Nanobody design against a DUF2384 domain-containing protein

Target, a DUF2384 domain-containing protein from the Terrabacteria group (possibly a single domain of it): MADTSILNCGPLVEGLERDLGISIDTIALALAVDRRTVERWRSNQSVPQGKTRERLGELMALRDQLLRTVGPPEQVQEWLRASSRYLGGFTPEEALKAGRIDRVRADLEGLAGGVFL

Starting nanobody (VHH), numbered sequentially along the chain: QVQLQESGGGLVQAGGSLRLSCTTSGFTFRTLLDSWFRQAPGEEREFVGAISWSTGLTDYADSVKGRFTISRDNAKNTFYLQMNSLKTEDTAVYYCARFVEDSDGRFYSVWGQGTQVTVSS

Computed backbone of the complex, before any changes:
Amino acid sequence: MADTSILNCGPLVEGLERDLGISIDTIALALAVDRRTVERWRSNQSVPQGKTRERLGELMALRDQLLRTVGPPEQVQEWLRASSRYLGGFTPEEALKAGRIDRVRADLEGLAGGVFL
Amino acid sequence: QVQLQESGGGLVQAGGSLRLSCTTSGFTFRTLLDSWFRQAPGEEREFVGAISWSTGLTDYADSVKGRFTISRDNAKNTFYLQMNSLKTEDTAVYYCARFVEDSDGRFYSVWGQGTQVTVSS
């Protein structure tokens, strides 16, 4: 058998909600899918495919990097809600709502490396 | 540069409805989100809801879900906040905001000046 985290999405969605403090709606916006699709993943009634699977993987990788770089969930949640100069005054959560996981990751990577962007 | 102007605020009784408009003018290279925020006296500005430009998907704060609806009319360069079943705790100055990306990939936020909504009991 092969077992990957993408094939059992309930715990993954719950982990995103818990650790990032973001709603099902924010996850749906970040992944460009309908809220009900994320709900089906959360309840293990379906799994993401194709491009959406890749995007969920990107969001999960961001969560893991935030926990390593920023700290425990409370600090991660504060970081996601704070205005970012790199994001033009957006918060990272707002950039997620705009579907820009890539720019949130870039912002975090600049912080971790100490590099001005 | 894009500019935003709110209208439609005013005094309304609890249980009533009100529709706010945000009229946009000027050029936007790439719009990411159109959104509404509100701020009550002595409190921090809080997110009310947003609509994604590229997908049309919406998101709302829990306190307003089921009562408030965002819509967009591109022909009129306007987006709206329909507020139903208003409560006294909805009293605030409401701001519209547009989140944009310029041709260099820089993000900007543009805000309206705010419109007062007062919900009386």
């Amino acid at each position: 058998m092969a077992d990957t985290s993408i094939l059992n999405c309930g715990p993954l969605v719950e982990g995103l909600e818990r650790d990032l403090g973001i709603s099902i709606d924010t996850i749906a916006l970040a992944l460009a899918v309908d809220r009900r699709t994320v709900e089906r993943w959360r309840s293990n009634q379906s799994v993401p495919q194709g491009k959406t699977r890749e995007r969920l993987g990107e969001l999960m990788a961001l969560r893991d990097q935030l926990l390593r770089t920023v700290g425990p969930p409370e600090q991660v949640q504060e970081w996601l809600r704070a205005s970012s100069r790199y994001l033009g005054g957006f918060t990272p959560e707002e950039a997620l709502k705009a579907g820009r996981i890539d720019r949130v990751r870039a912002d975090l990577e600049g912080l971790a490396g100490g590099v001005f962007l | 540069q894009v500019q935003l102007q709110e209208s439609g605020g005013g005094l309304v009784q609890a249980g009533g409805s009100l529709r706010l408009s945000c009229t946009t003018s000027g050029f936007t290279f790439r719009t990411l989100l159109d959104s509404w925020f509100r701020q009550a006296p002595g409190e921090e500005r809080e997110f009310v809801g947003a609509i994604s430009w590229s997908t049309g998907l919406t998101d709302y704060a829990d306190s307003v879900k089921g009562r408030f609806t965002i819509s967009r009319d591109n022909a009129k360069n306007t987006f709206y906040l329909q507020m139903n079943s208003l409560k006294t705790e909805d009293t605030a100055v409401y701001y519209c905001a547009r989140f944009v990306e310029d041709s260099d990939g820089r993000f900007y936020s543009v805000w309206g000046q705010g419109t007062q909504v007062t919900v009386s009991s």

All structures and binding changes below were predicted by a computational model, and none was measured.

1. F99R/F107S was predicted to be very harmful. In the starting binder, both of these CDR3 phenylalanines lay against the target, Phe99 on target Phe90 and Phe107 on target Leu87, Arg100 and Arg103. The variant had no reliable binding pose. Putting a charge at one site and a small polar group at the other probably cost nonpolar packing, though the two effects could not be separated. The starting design remained the parent sequence.

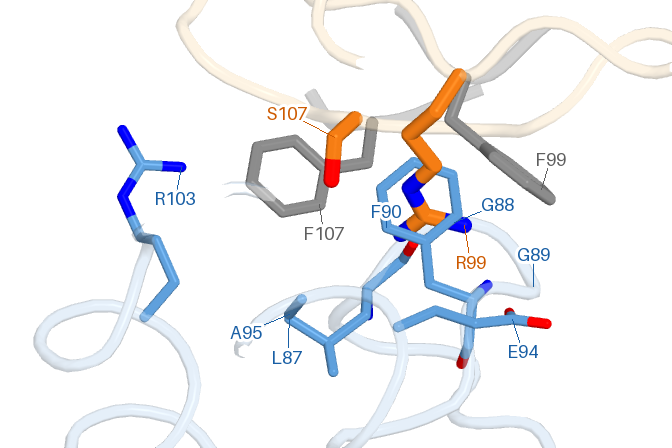
F99R/F107S overlaid on the parent's pose near target Leu87, Phe90 and Arg103, with old side chains in gray, new ones in orange and target residues in blue. The close-ups each come from a single predicted structure, whose polar contacts are dashed; the description keeps to bonds found in a majority of the models.

2. With S52N/S54A, computed binding went up. In CDR2, Ser52 had only grazed target Leu29, whereas Asn52 hydrogen-bonded to the backbone of target Lys97 and Ala98. The longer amide side chain plausibly reached main-chain groups that the serine hydroxyl could not. Binder position 54 had no consistent target contact as either serine or alanine, so Asn52 was the likelier contributor, although it was not tested alone. Both mutations were carried into the parent sequence.

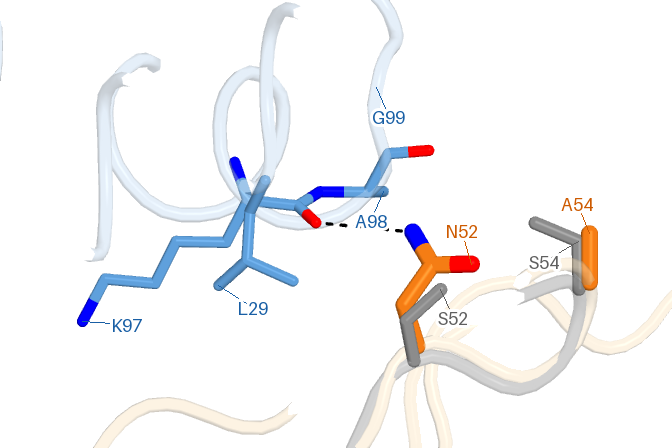
S52N/S54A, shown with target Leu29, Lys97, Ala98 and Gly99.

3. D59Q/F107Q gave a far poorer predicted binder. In the parent's CDR2, Asp59 formed a salt bridge with target Lys97, hydrogen-bonded to target Thr26 and rested against target Asp25 and Leu29. Glutamine would relieve the like-charge pairing with Asp25 but give up the salt bridge. At binder position 107, it put a polar amide where a ring had met target Leu87, Arg100 and Arg103. Either loss could explain why the variant could not be placed with confidence, and neither mutation was kept.

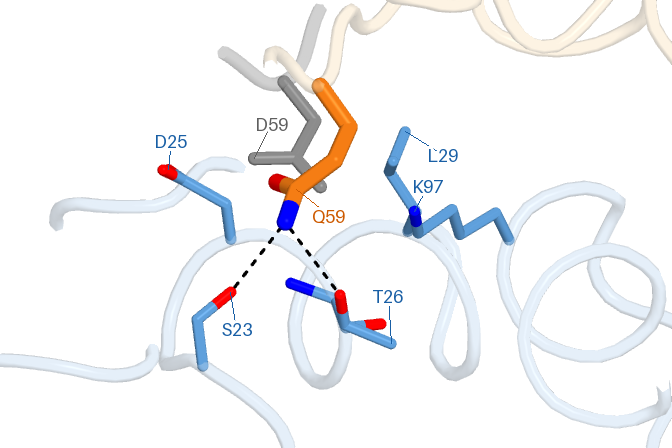
D59Q among target Asp25, Thr26, Leu29 and Lys97.

4. F99G/F107H was computed to be strongly unfavorable. Glycine removed the CDR3 side chain that had covered target Phe90 and would also loosen the backbone. Histidine kept a ring at binder position 107, but a more polar one, presumably less suited to target Leu87. No dependable complex emerged to show which change mattered more, and the parent sequence stood.

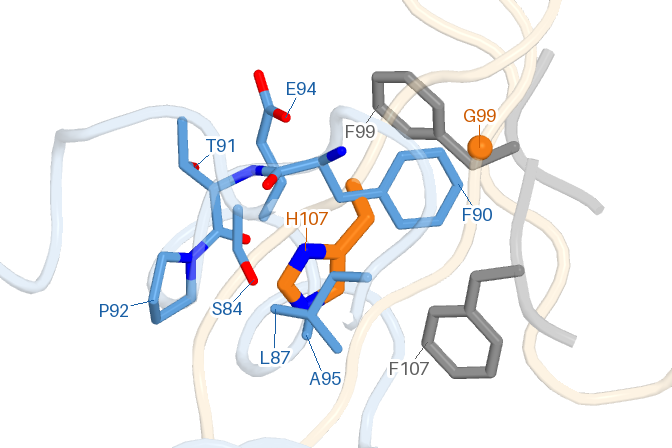
F99G/F107H superimposed on the parent's pose, with target Leu87, Phe90, Glu94 and Ala95.

5. L33Y was expected to hurt binding badly. Leu33 in CDR1 had sat against target Lys97 and Ala98, and this mutation alone left the binding mode uncertain. Leucine suits the methyl group of an alanine and the aliphatic stem of a lysine. The longer, rigid tyrosine ring may not have fitted the same space, or its hydroxyl may have lacked a partner. Leu33 was retained.

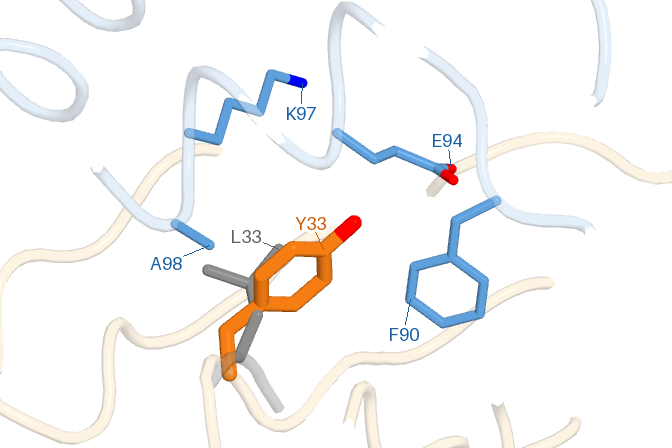
L33Y beside target Phe90, Glu94, Lys97 and Ala98.

6. Computed binding went down with L57N/Y108A. Leu57 in CDR2 had covered a nonpolar patch formed by target Leu29, Ala32 and Val33. Asn57 replaced that packing with a hydrogen bond to the backbone of Val33, apparently a poor exchange. In CDR3, position 108 only brushed target Gly88 as either tyrosine or alanine. The contacts therefore pointed to position 57, without excluding an effect of Y108A on loop shape. The variant was dropped.

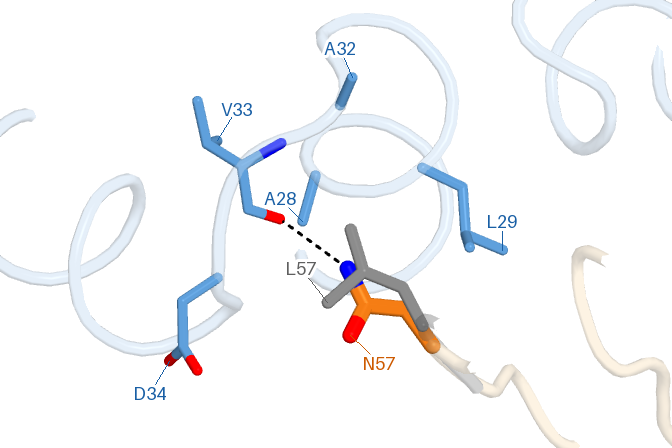
L57N with target Leu29, Ala32 and Val33.

7. F107L was predicted to be helpful. The binder's Leu107 kept the packing against target Leu87 and Arg103, while losing the contact that phenylalanine had made with target Arg100. New contacts appeared elsewhere in CDR3, where binder Ala97 met target Phe90 and binder Phe99 reached target Leu87. A smaller side chain that was still hydrophobic may have let the loop settle closer to this surface, and an aromatic ring was evidently not required at 107. This variant became the parent sequence.

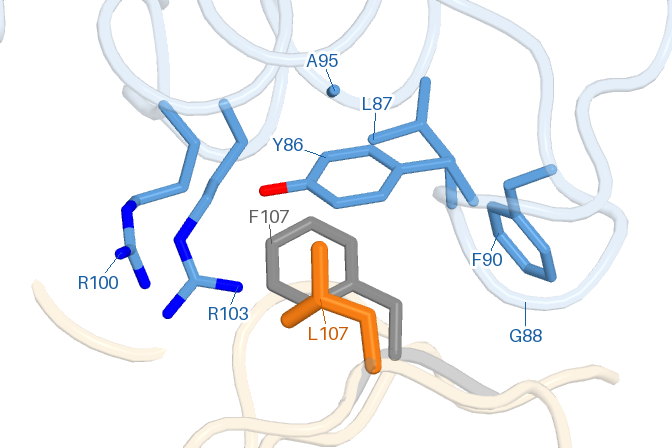
F107L surrounded by target Leu87, Phe90, Arg100 and Arg103.

8. R98F/E101D sent computed binding sharply down. Glu101 in CDR3 had formed salt bridges with target Arg100 and Arg103, while binder Arg98 made only glancing contact with target Phe90. Aspartate keeps the negative charge but is a methylene shorter, so it may have fallen short of the arginines. Replacing Arg98 at the base of CDR3 could equally have disturbed the loop. Without a trustworthy pose, the cause stayed open, and both mutations were discarded.

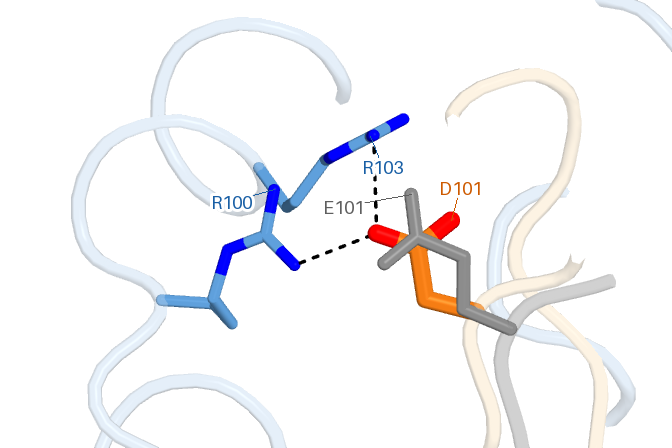
E101D with target Arg100 and Arg103.

9. The L57N/S109T variant was a much poorer predicted binder than the parent sequence. Binder Leu57 had lain on target Leu29, Ala32 and Val33. Ser109 in CDR3 had hydrogen-bonded to the backbone of target Gly88 through both its main chain and its side chain, and also touched target Phe90. The variant had no well-defined placement on the target. Since Asn57 had still allowed one in variant 6, the extra methyl of Thr109 may have crowded a close backbone pairing. The two variants differed at other positions too, so this remained an inference. Neither mutation was adopted.

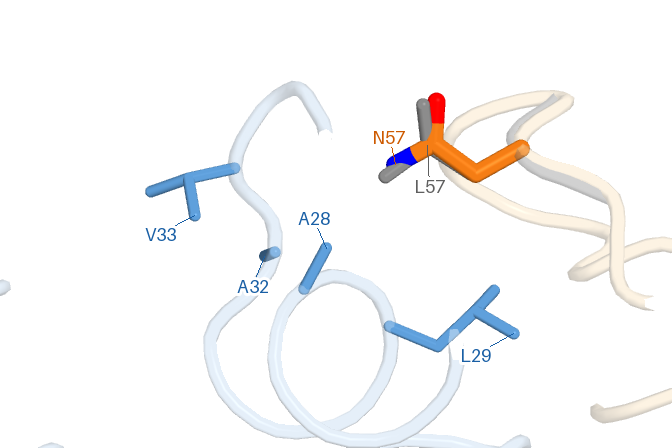
L57N laid onto the parent's pose next to target Ala28, Leu29, Ala32 and Val33.

10. L32Y/Y108F was computed to be highly unfavorable. Both binder residues had been peripheral, with Leu32 in CDR1 skimming target Ala98 and Arg100, and Tyr108 in CDR3 skimming target Gly88. Such light contacts did not explain the loss of a credible complex, although a bulkier residue at 32 might have altered the shape of CDR1. The parent sequence was unchanged.

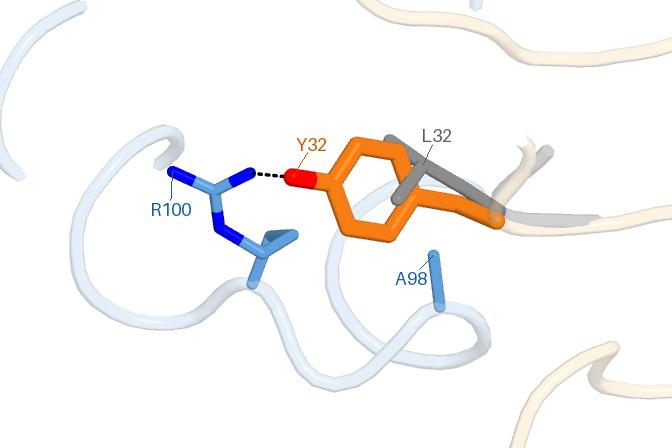
L32Y near target Ala98 and Arg100.

11. L32N/L57R was expected to hurt a great deal. Asparagine replaced a CDR1 leucine that scarcely reached target Ala98 and Arg100, and arginine replaced the CDR2 leucine on target Leu29, Ala32 and Val33. The model could not position the variant reliably. A long, charged side chain seemed a poor match for that nonpolar patch, in line with the losses in the Asn57 variants. However, both variants that altered Leu32 also fared badly, so either site could have been responsible. Both leucines stayed.

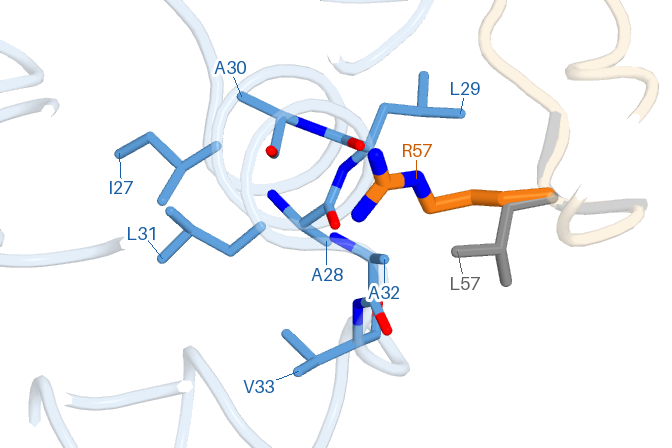
L57R overlaid on the parent's pose, along the target stretch from Ile27 to Val33.

12. F99Y/L107T was predicted to be severely harmful. In the parent, binder Phe99 nestled among target Leu87, Phe90, Ala95 and Ala98, and binder Leu107 leaned on target Leu87 and Arg103. Tyrosine would bring a hydroxyl into nonpolar surroundings, while threonine is shorter and more polar than leucine. Both could have weakened the packing around Leu87, but the variant's pose was too uncertain to confirm this. It was set aside.

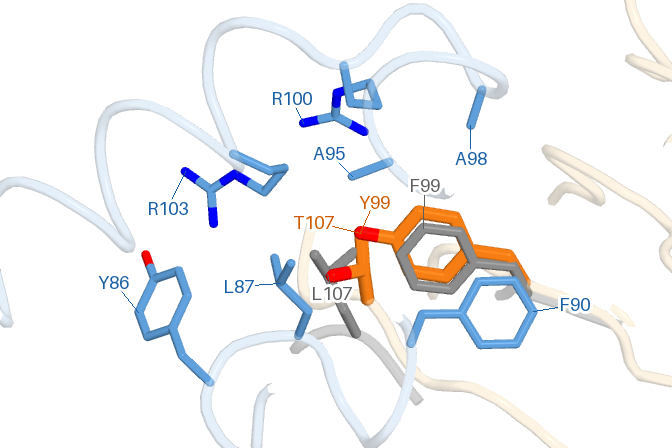
F99Y/L107T with target Leu87, Phe90, Ala95, Ala98 and Arg103.

13. On its own, T55D brought computed binding far down. Thr55 in CDR2 had rested on target Ala32, and with aspartate there was no convincing bound arrangement. Threonine can offer a methyl group to alanine, whereas a carboxylate would lose contact with water there and gain no compensating charge from it. That cost was a plausible cause, as was a change in the CDR2 turn. Thr55 remained in the parent sequence.

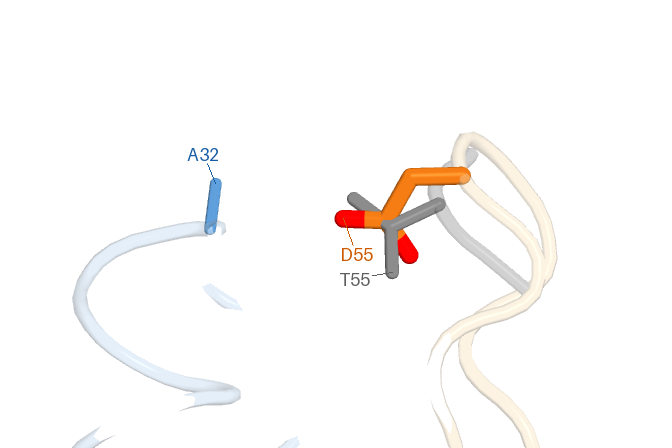
T55D next to target Ala32.

14. E101K/L107F produced a far poorer predicted binder. Lysine reversed the charge of the CDR3 residue that had bridged to target Arg100 and Arg103, while L107F restored the original ring at the site facing target Leu87 and Arg103. No reliable complex was predicted. This sequence differed from variant 2, which did have a defined pose, only by E101K. The charge reversal was thus the likely main cause, presumably by turning attraction to the arginines into repulsion. The variant was not carried forward.

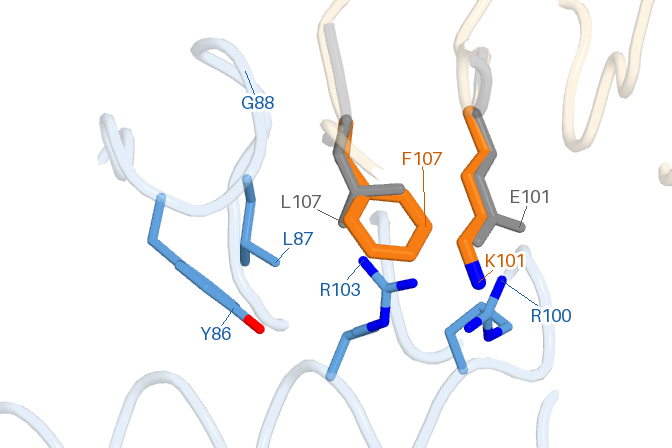
E101K/L107F superimposed on the parent's pose, with target Leu87, Arg100 and Arg103.

15. W53S/D104G was computed to be favorable. Neither binder position, 53 in CDR2 or 104 in CDR3, made a persistent contact with the target before or after mutation, so the contacts did not explain the gain. An indirect effect on loop shape or flexibility was possible, but could not be assigned to either change. Both joined the parent sequence.

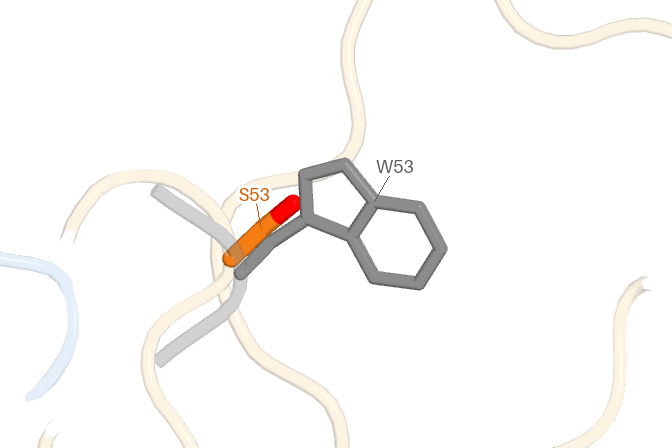
W53S, with no target residue near enough to be drawn.

16. For E101H/Y108Q, computed binding went down steeply. Histidine, which is mostly neutral, could not be expected to replace the salt bridges from binder Glu101 to target Arg100 and Arg103. Binder Tyr108 had made only marginal contact with target Gly88. Loss of the acid was the simpler explanation, although the variant gave no dependable pose and every variant that altered Tyr108 had also lost ground. The parent sequence was kept.

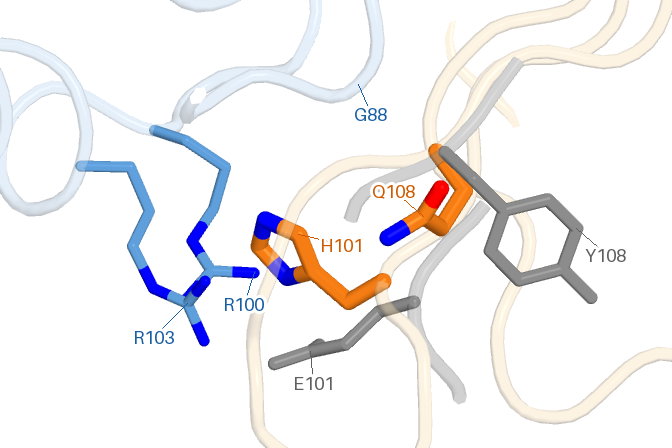
E101H/Y108Q laid onto the parent's pose, with target Gly88, Arg100 and Arg103.

The best design overall was variant 15, which carried S52N/W53S/S54A/D104G/F107L. It was a far better predicted binder than the starting nanobody, and its interface was modelled with moderate confidence.

Final sequence: QVQLQESGGGLVQAGGSLRLSCTTSGFTFRTLLDSWFRQAPGEEREFVGAINSATGLTDYADSVKGRFTISRDNAKNTFYLQMNSLKTEDTAVYYCARFVEDSGGRLYSVWGQGTQVTVSS

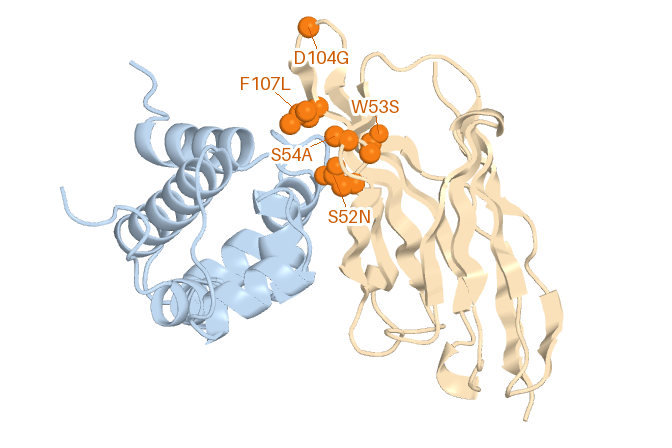
The whole final complex, with the target in pale blue, the binder in pale orange and the side chains that differ from the start as orange spheres.

Against this target, the predictions favored a nonpolar center with well-placed polar contacts around it. In the binder's CDR3, Phe99 lay among target Leu87, Phe90, Ala95 and Ala98, and leucine did better than phenylalanine at 107. Binder Ala97 and framework Trp111 added cover on target Phe90, while framework Phe37 and Phe47 met target Glu94 and Lys97, respectively. Binder Leu33 fitted against target Lys97 and Ala98. A second nonpolar patch, target Leu29, Ala32 and Val33, was served by binder Leu57, with Thr55 alongside on Ala32.

The favored polar side chains on the binder were an amide at 52 for the backbone of target Lys97 and Ala98, a small serine at 109 for the backbone of target Gly88, and a glutamate at 101 for target Arg100 and Arg103. Further salt bridges joined binder Asp59 to target Lys97 and binder Lys65 to target Asp25.

The predictions argued most directly against tyrosine at binder position 33, aspartate at 55 and lysine at 101. On the weaker evidence of paired mutations, they also disfavored polar or charged residues at 57 and 107, a shorter or neutral residue at 101, and the replacements tried for Asp59, Phe99 and Ser109. Light contact did not mark a position as safe to change, since variants altering binder Leu32, Arg98 or Tyr108 were all poorer predicted binders, though each carried a second mutation.